Researcher: The target is a bacterial MOSC domain-containing protein, and the binder is an 89-residue minibinder.

Target sequence: MDPSLLQINQKPKSKGKPGLPKTSTDYAIVSKQGLENDFNNFRSFKKKNDPNMALMLLSYDIIKNLNIEGWPVQPGDLGENLTFNNIDYSKFSPLQQYRVGEIEMEISFICDPCMTLKHLPYIGNEKVKDFIKTLVGRRGWYARVLKPGKIRKGDLLKKI

Starting binder: GLEEVIKELMPIIEKLKNKSQDKSVPIDARMAYYKARSKAEEIALNIKIYMEDKEAGAKESKLVKQMKQIKKDMKELEKLIEKAEKLDQ

The two are predicted to dock like this:
Amino acid sequence: MDPSLLQINQKPKSKGKPGLPKTSTDYAIVSKQGLENDFNNFRSFKKKNDPNMALMLLSYDIIKNLNIEGWPVQPGDLGENLTFNNIDYSKFSPLQQYRVGEIEMEISFICDPCMTLKHLPYIGNEKVKDFIKTLVGRRGWYARVLKPGKIRKGDLLKKI
Amino acid sequence: GLEEVIKELMPIIEKLKNKSQDKSVPIDARMAYYKARSKAEEIALNIKIYMEDKEAGAKESKLVKQMKQIKKDMKELEKLIEKAEKLDQ
């Protein structure tokens, strides 16, 4: 099975406050600043829309492993914009370039596990410290957008 | 030059990656190594971007700001590594 875009996740402003949980969409327009409909408070105010953090991605194998460990994580719950299938998380590394649909992107750096995950209904304040510890080494990657364009669920992830 | 700084960062990134994944290292130290790794990867990317912008003829004021941030991030990386090593004792 070829690596592909399983789910596109975003938090439109019309869906309330920025942050989690994100909801899925079948397609998205991607600019140098990320998904045009993604309402992300941390990136907007704390990081001043840093283009090196324009997209957050994760592979589905991490979600499956978290489910096996007892965490009912769904695609988008960790804040990733792009959930990829049929690729191991270990295949991603800094400065790799990929094409997905019309866009080209470059892997920036790993995400900091100190994101606000307590707002997930199955985590809360009591479990957030333990949950964050489980994410060491598998929290996801930021990417910058080299070529803007449109992406769709099912688009292949091709290394370039 | 800056190409040498990127080359020197790569073994540092690899060491931090290995420490963050080493189960014999206490979890709090592994979390600190992971944070240091993320910062080191960010620095390497920002150095690459600085070199690309300079080659493309970017304004000197932009290049000065980029270099100032890179130097600040290098100092922060040193602090993050020291924190992780103290937790690893």

What does the site look like?

Modeller: It is mostly strands and loops. The target's Pro94, Leu95, Phe109, Ile110 and Trp141 form a hydrophobic surface, with Glu106 and Arg144 toward one end and Asp112, Lys133, Val136 and Gly137 toward the other. The binder lays its second helix across them, from Ile27 to Glu52. All the structures and binding effects here are computed predictions, and none is measured.

Researcher: Each round builds on the best design so far, the template. What does Lys48Arg do to the starting binder?

Modeller: It comes out behind in the prediction. Like lysine, arginine rests on the target's Leu95 and forms a salt bridge with Glu106, close to the like-charged Arg144. The binder's Ile49 loses contact with that target arginine, which may account for the drop. The template keeps lysine.

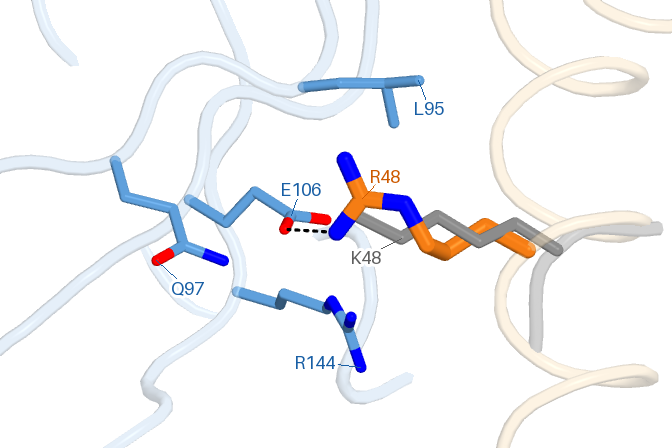
Lys48Arg, with the old side chain gray, the new one orange, and the target's Leu95, Gln97, Glu106 and Arg144 blue. These views use one predicted model apiece and draw its polar contacts as dashes; the text goes by what most predictions agree on, which may be fewer bonds.

Researcher: What about Leu45Phe + Ile49Tyr?

Modeller: Predicted affinity decreases, so neither edit is kept. Phe45 retains leucine's contacts with the target's Asn52, Leu95 and Ser108 and adds Pro94 and Phe109, while Tyr49 still meets the target's Arg144. New salt bridges appear elsewhere, but the binder's Glu41 comes away from the target's Pro94 and Trp141. The bulkier pair may disturb that neighbour's fit.

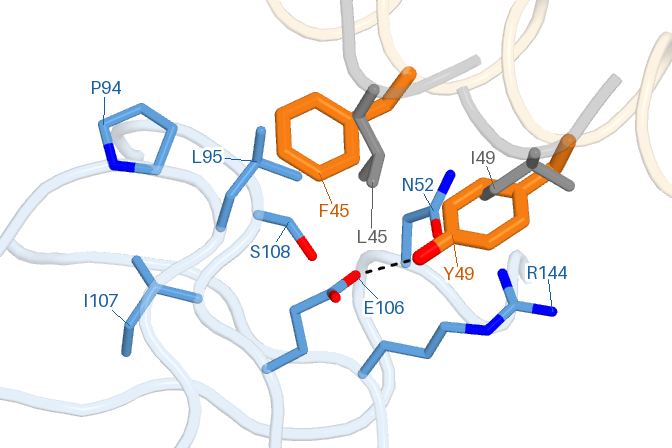
Leu45Phe + Ile49Tyr beside the target's Asn52, Pro94, Leu95, Ser108 and Arg144.

Researcher: And Glu41Ser, in the middle of the interface?

Modeller: It is predicted to destabilize the complex greatly. Glu41 lies against the target's Pro94, Phe109 and Trp141 and hydrogen bonds to the backbone of Ile110. Serine keeps only Pro94 and Phe109, probably because it is too short to reach the rest. The binder's Asn46 and Ile49 also lose contacts, and gains elsewhere do not compensate. Glutamate stays.

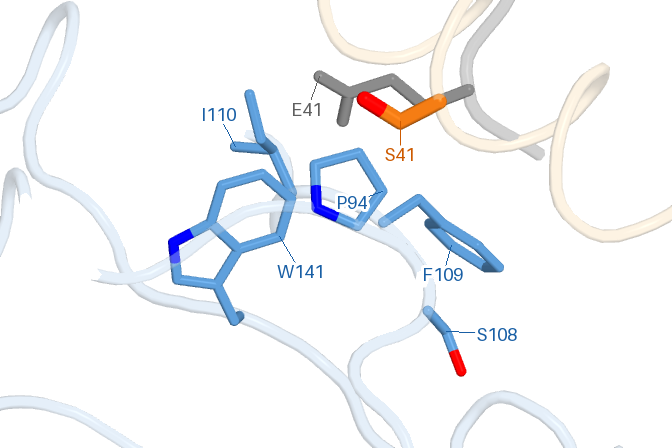
Glu41Ser among the target's Pro94, Phe109, Ile110 and Trp141.

Researcher: How does Ile27Val + Glu52Lys fare?

Modeller: It falls far behind in the prediction and is dropped. In the template, Ile27 touches the target's Lys133, and Glu52 pairs with the target's Arg144. The edited binder cannot be placed reliably, so its contacts are unknown. Shortening one side chain or reversing the other's charge could be responsible.

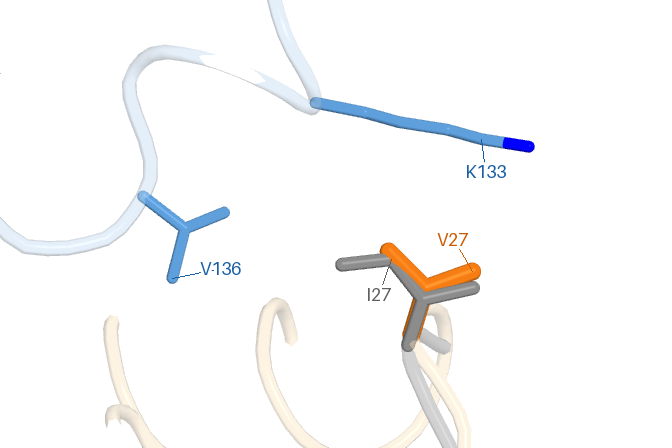
Ile27Val near the target's Lys133 and Val136.

Researcher: What happens with Lys35His + Arg37Ile?

Modeller: Predicted affinity decreases sharply, and the template stands. Lys35 only grazes the target's Asp112, whereas histidine sits against it and makes a hydrogen bond. Ile37 meets the target's Ile110, as arginine does. Further along, the binder's Leu45 trades the target's Leu95 for Phe109. These contacts do not explain so large a loss.

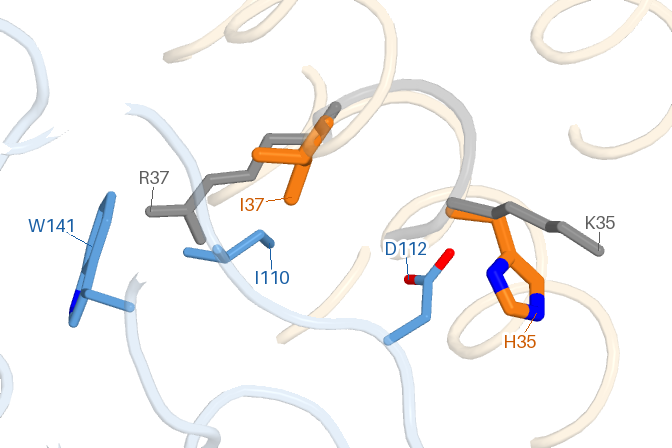
Lys35His + Arg37Ile with the target's Ile110, Asp112 and Trp141.

Researcher: And Tyr34Leu + Glu42Phe?

Modeller: The pair is predicted to destabilize the complex severely and is discarded. Tyr34 covers the target's Ile110, Pro113, Val136 and Gly137 and hydrogen bonds to the Cys111 backbone. The binder's Glu42 lies on the target's Phe109, near the like-charged Asp50. No dependable arrangement emerges for the variant, so I cannot say what replaces those contacts or which edit does the harm.

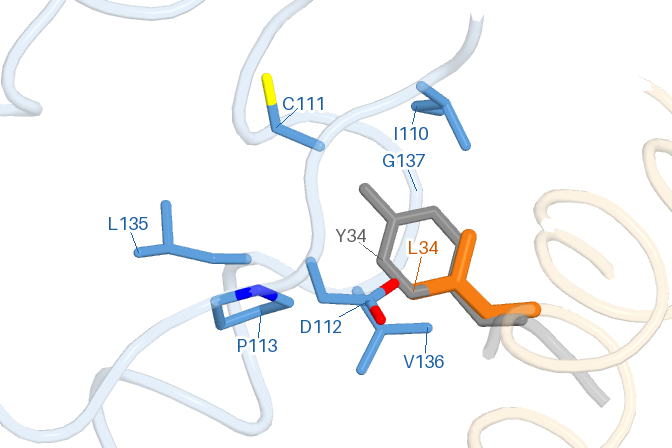
Tyr34Leu beside the target's Ile110, Cys111, Pro113, Val136 and Gly137.

Researcher: What does Met10Phe do, over on the first helix?

Modeller: Predicted affinity increases. Methionine has no consistent contact with the target, but phenylalanine reaches its Pro94 and Leu95. A rigid ring probably covers this hydrophobic patch better than a flexible chain, drawing the first helix into the interface. Phe10 joins the template.

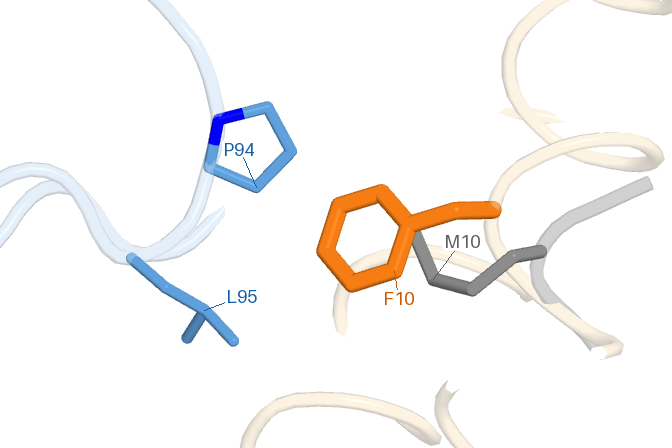
Met10Phe with the target's Pro94 and Leu95.

Researcher: With Phe10 in place, how does Lys48Arg do?

Modeller: It comes out behind again in the prediction, so lysine remains. Arginine keeps the contact with the target's Leu95 and the Glu106 salt bridge, adds a hydrogen bond to the Leu95 backbone, and no longer sits close to Arg144. All of that looks favorable, so the contacts leave the result unexplained.

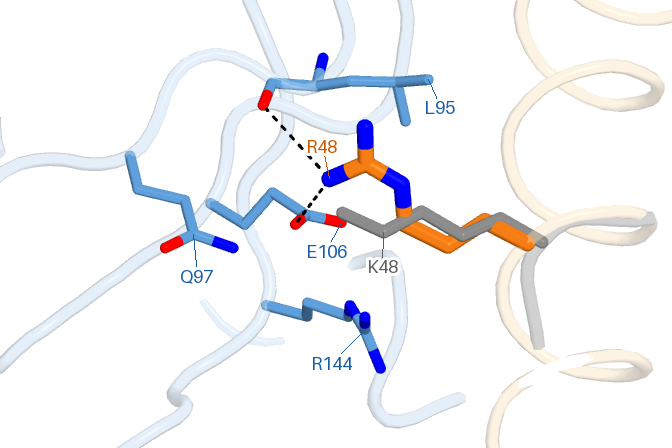
Lys48Arg near the target's Leu95, Gln97, Glu106 and Arg144.

Researcher: What about Ser38Arg + Lys48Arg?

Modeller: Together they are predicted to stabilize the complex, and both enter the template. Arg38 preserves serine's contact and backbone hydrogen bond with the target's Ile110, while also lying along Phe109 and forming a salt bridge with Asp112. The binder's Tyr34 exchanges the target's Pro113 for Asp112, and Arg48 has the same partners as lysine. Since Lys48Arg alone loses on this same template, the gain probably comes from Arg38, whose long chain and charged tip suit a hydrophobic surface beside an acid.

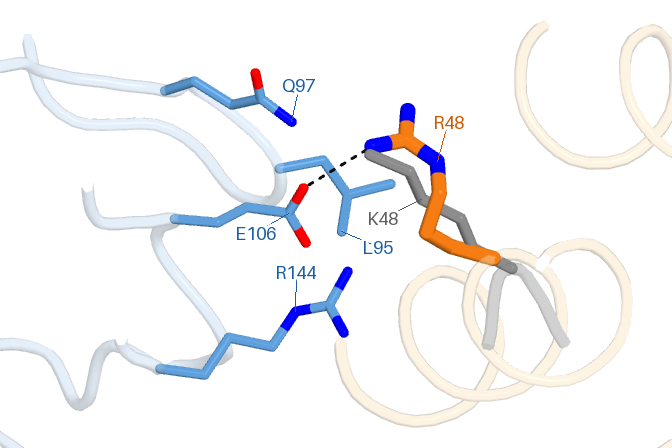
The Lys48Arg edit with the target's Leu95, Gln97, Glu106 and Arg144.

Researcher: How does Arg38Trp compare?

Modeller: Predicted affinity decreases steeply. Tryptophan holds the contacts with the target's Phe109 and Ile110, including the backbone hydrogen bond, but cannot make the salt bridge to Asp112. The binder's Tyr34 also lets go of that aspartate. This suggests that bulk cannot stand in for the charge, and Arg38 stays.

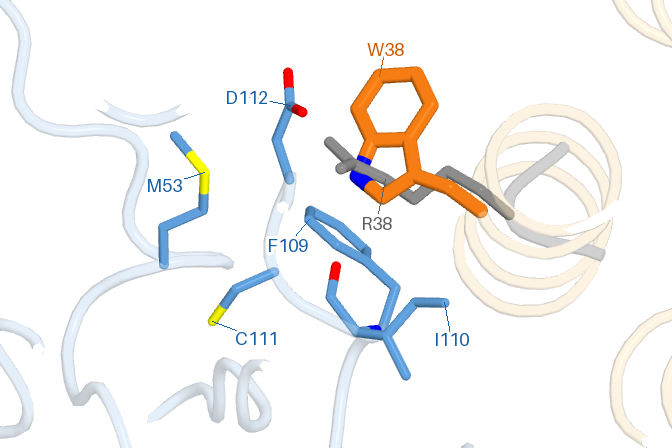
Arg38Trp beside the target's Phe109, Ile110 and Asp112.

Researcher: What comes of Leu45Ser + Glu52Trp?

Modeller: This round lands far behind in the prediction, leaving the template as it is. Leu45 nestles among the target's Asn52, Leu95, Ser108 and Phe109, and Glu52 pairs with the target's Arg144. The variant's position on the target is uncertain. Serine would offer less hydrophobic surface and tryptophan would remove the salt bridge, but their effects cannot be separated.

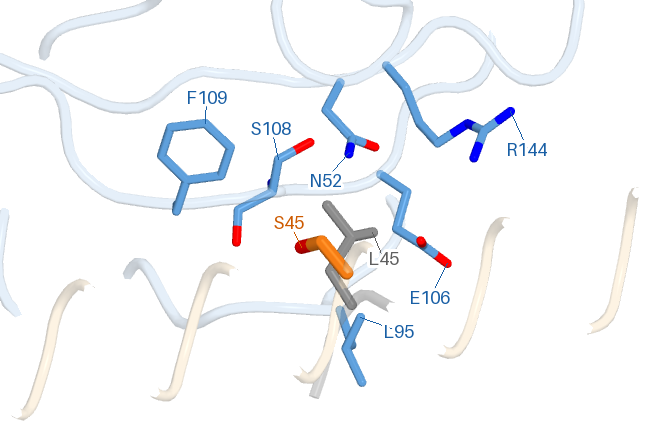
Leu45Ser among the target's Asn52, Leu95, Ser108 and Phe109.

Researcher: And Tyr34Asn?

Modeller: It comes out ahead in the prediction and is carried forward. Tyrosine touches the target's Ile110, Asp112, Val136 and Gly137, with hydrogen bonds to Asp112 and the Cys111 backbone. Asparagine touches only Val136. Meanwhile, the binder's Gln21 gains a hydrogen bond to the target's Gly137 backbone, Leu45 reaches the target's Arg144, and Met31 leaves the target's Val136. A small polar residue may let the helices settle differently, though the local contacts alone do not explain the gain.

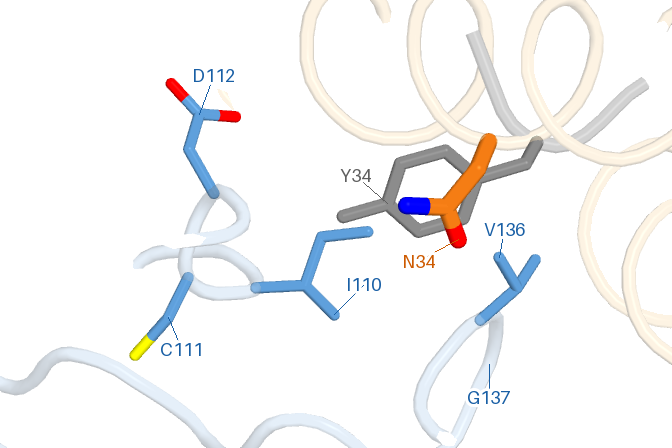
Tyr34Asn with the target's Ile110, Cys111, Asp112, Val136 and Gly137.

Researcher: What does Glu52Arg do?

Modeller: Predicted affinity is about unchanged. Glutamate pairs with the target's Arg144 and sits near the like-charged Glu106, and arginine reverses those relationships. The binder's Arg48 also loses its own bridge to that glutamate. With opposite charges side by side, this part of the target seems to offer either sign both attraction and repulsion. The template keeps Glu52.

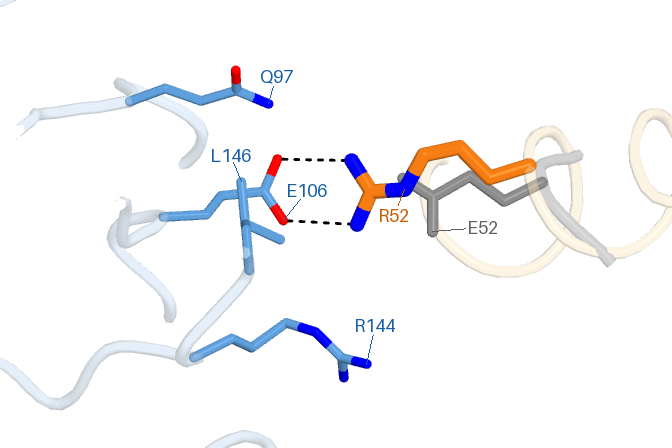
Glu52Arg near the target's Gln97, Glu106, Arg144 and Leu146.

Researcher: How about Ile27Trp + Arg38Leu?

Modeller: They are predicted to destabilize the complex strongly, and neither is adopted. In the template, Ile27 meets the target's Lys133, and Arg38 spans the target's Phe109, Ile110 and Asp112. The variant has no trustworthy bound structure. Leucine cannot form the Asp112 salt bridge, which fits the Arg38Trp result, but the large ring at position 27 may also contribute.

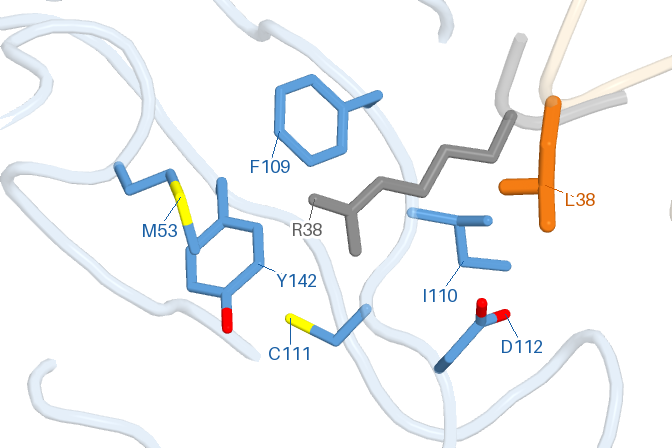
Arg38Leu beside the target's Phe109, Ile110 and Asp112.

Researcher: And Arg48Lys + Ile49Val?

Modeller: The prediction puts it roughly level with the template, which is retained. Lysine keeps the contact with the target's Leu95 and the salt bridge to Glu106, though it lies close to Arg144. Valine, like isoleucine, only brushes the target's Asn52 and Arg144. Both edits are conservative and leave the contacts much the same.

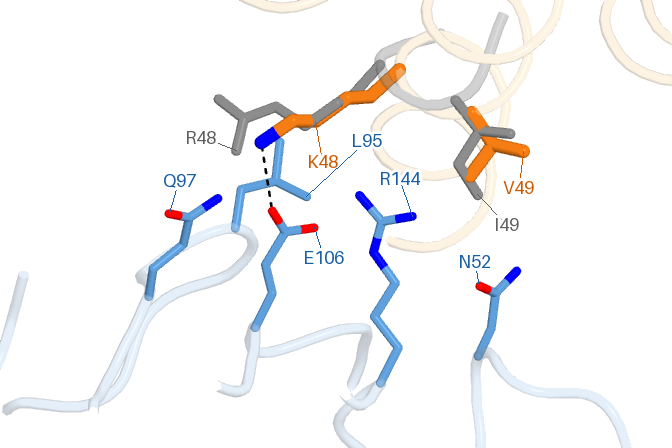
Arg48Lys + Ile49Val with the target's Asn52, Leu95, Glu106 and Arg144.

Researcher: Which design is best overall?

Modeller: The one carrying Met10Phe + Tyr34Asn + Ser38Arg + Lys48Arg. It comes out far ahead of the starting binder in the prediction, and its interface is modelled with confidence.

Final binder: GLEEVIKELFPIIEKLKNKSQDKSVPIDARMAYNKARRKAEEIALNIRIYMEDKEAGAKESKLVKQMKQIKKDMKELEKLIEKAEKLDQ

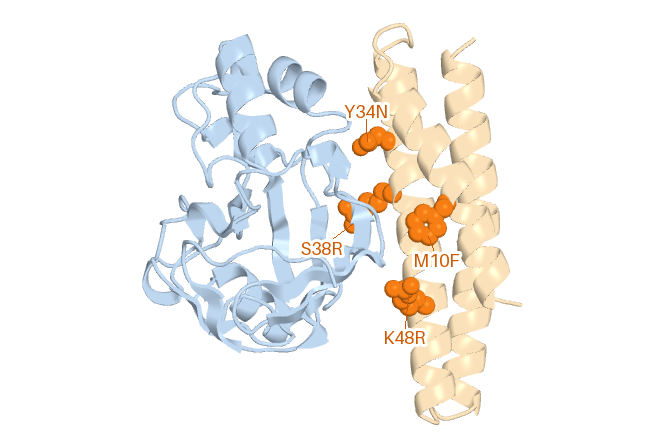
The whole final complex, with the target pale blue, the binder pale orange, and side chains that differ from the start as orange spheres.

Researcher: So what does this target want from a binder?

Modeller: The predictions favor a helix laid across the target's Phe109 and Ile110, with long side chains that both cover the surface and reach a polar partner. That means arginine at binder position 38, pairing with the target's Asp112, and glutamate at 41, reaching the Ile110 backbone. They also favor an aromatic ring at binder position 10, over the target's Pro94 and Leu95, and small, polar asparagine over tyrosine at 34.

The binder's Leu45, Ile27, Arg37 and Glu42 seem worth keeping, although the evidence comes only from paired edits. Near the target's Glu106 and Arg144 there is more latitude: binder position 52 accepts glutamate or arginine, and either lysine or arginine at 48 makes the salt bridge, with arginine offering no advantage alone.

The predictions argue against shortening Glu41 to serine, replacing Arg38 with a hydrophobic residue, or putting aromatic rings at 45 and 49 together. They also caution against choosing a side chain just because it adds contacts, since predicted affinity can fall even as new ones form.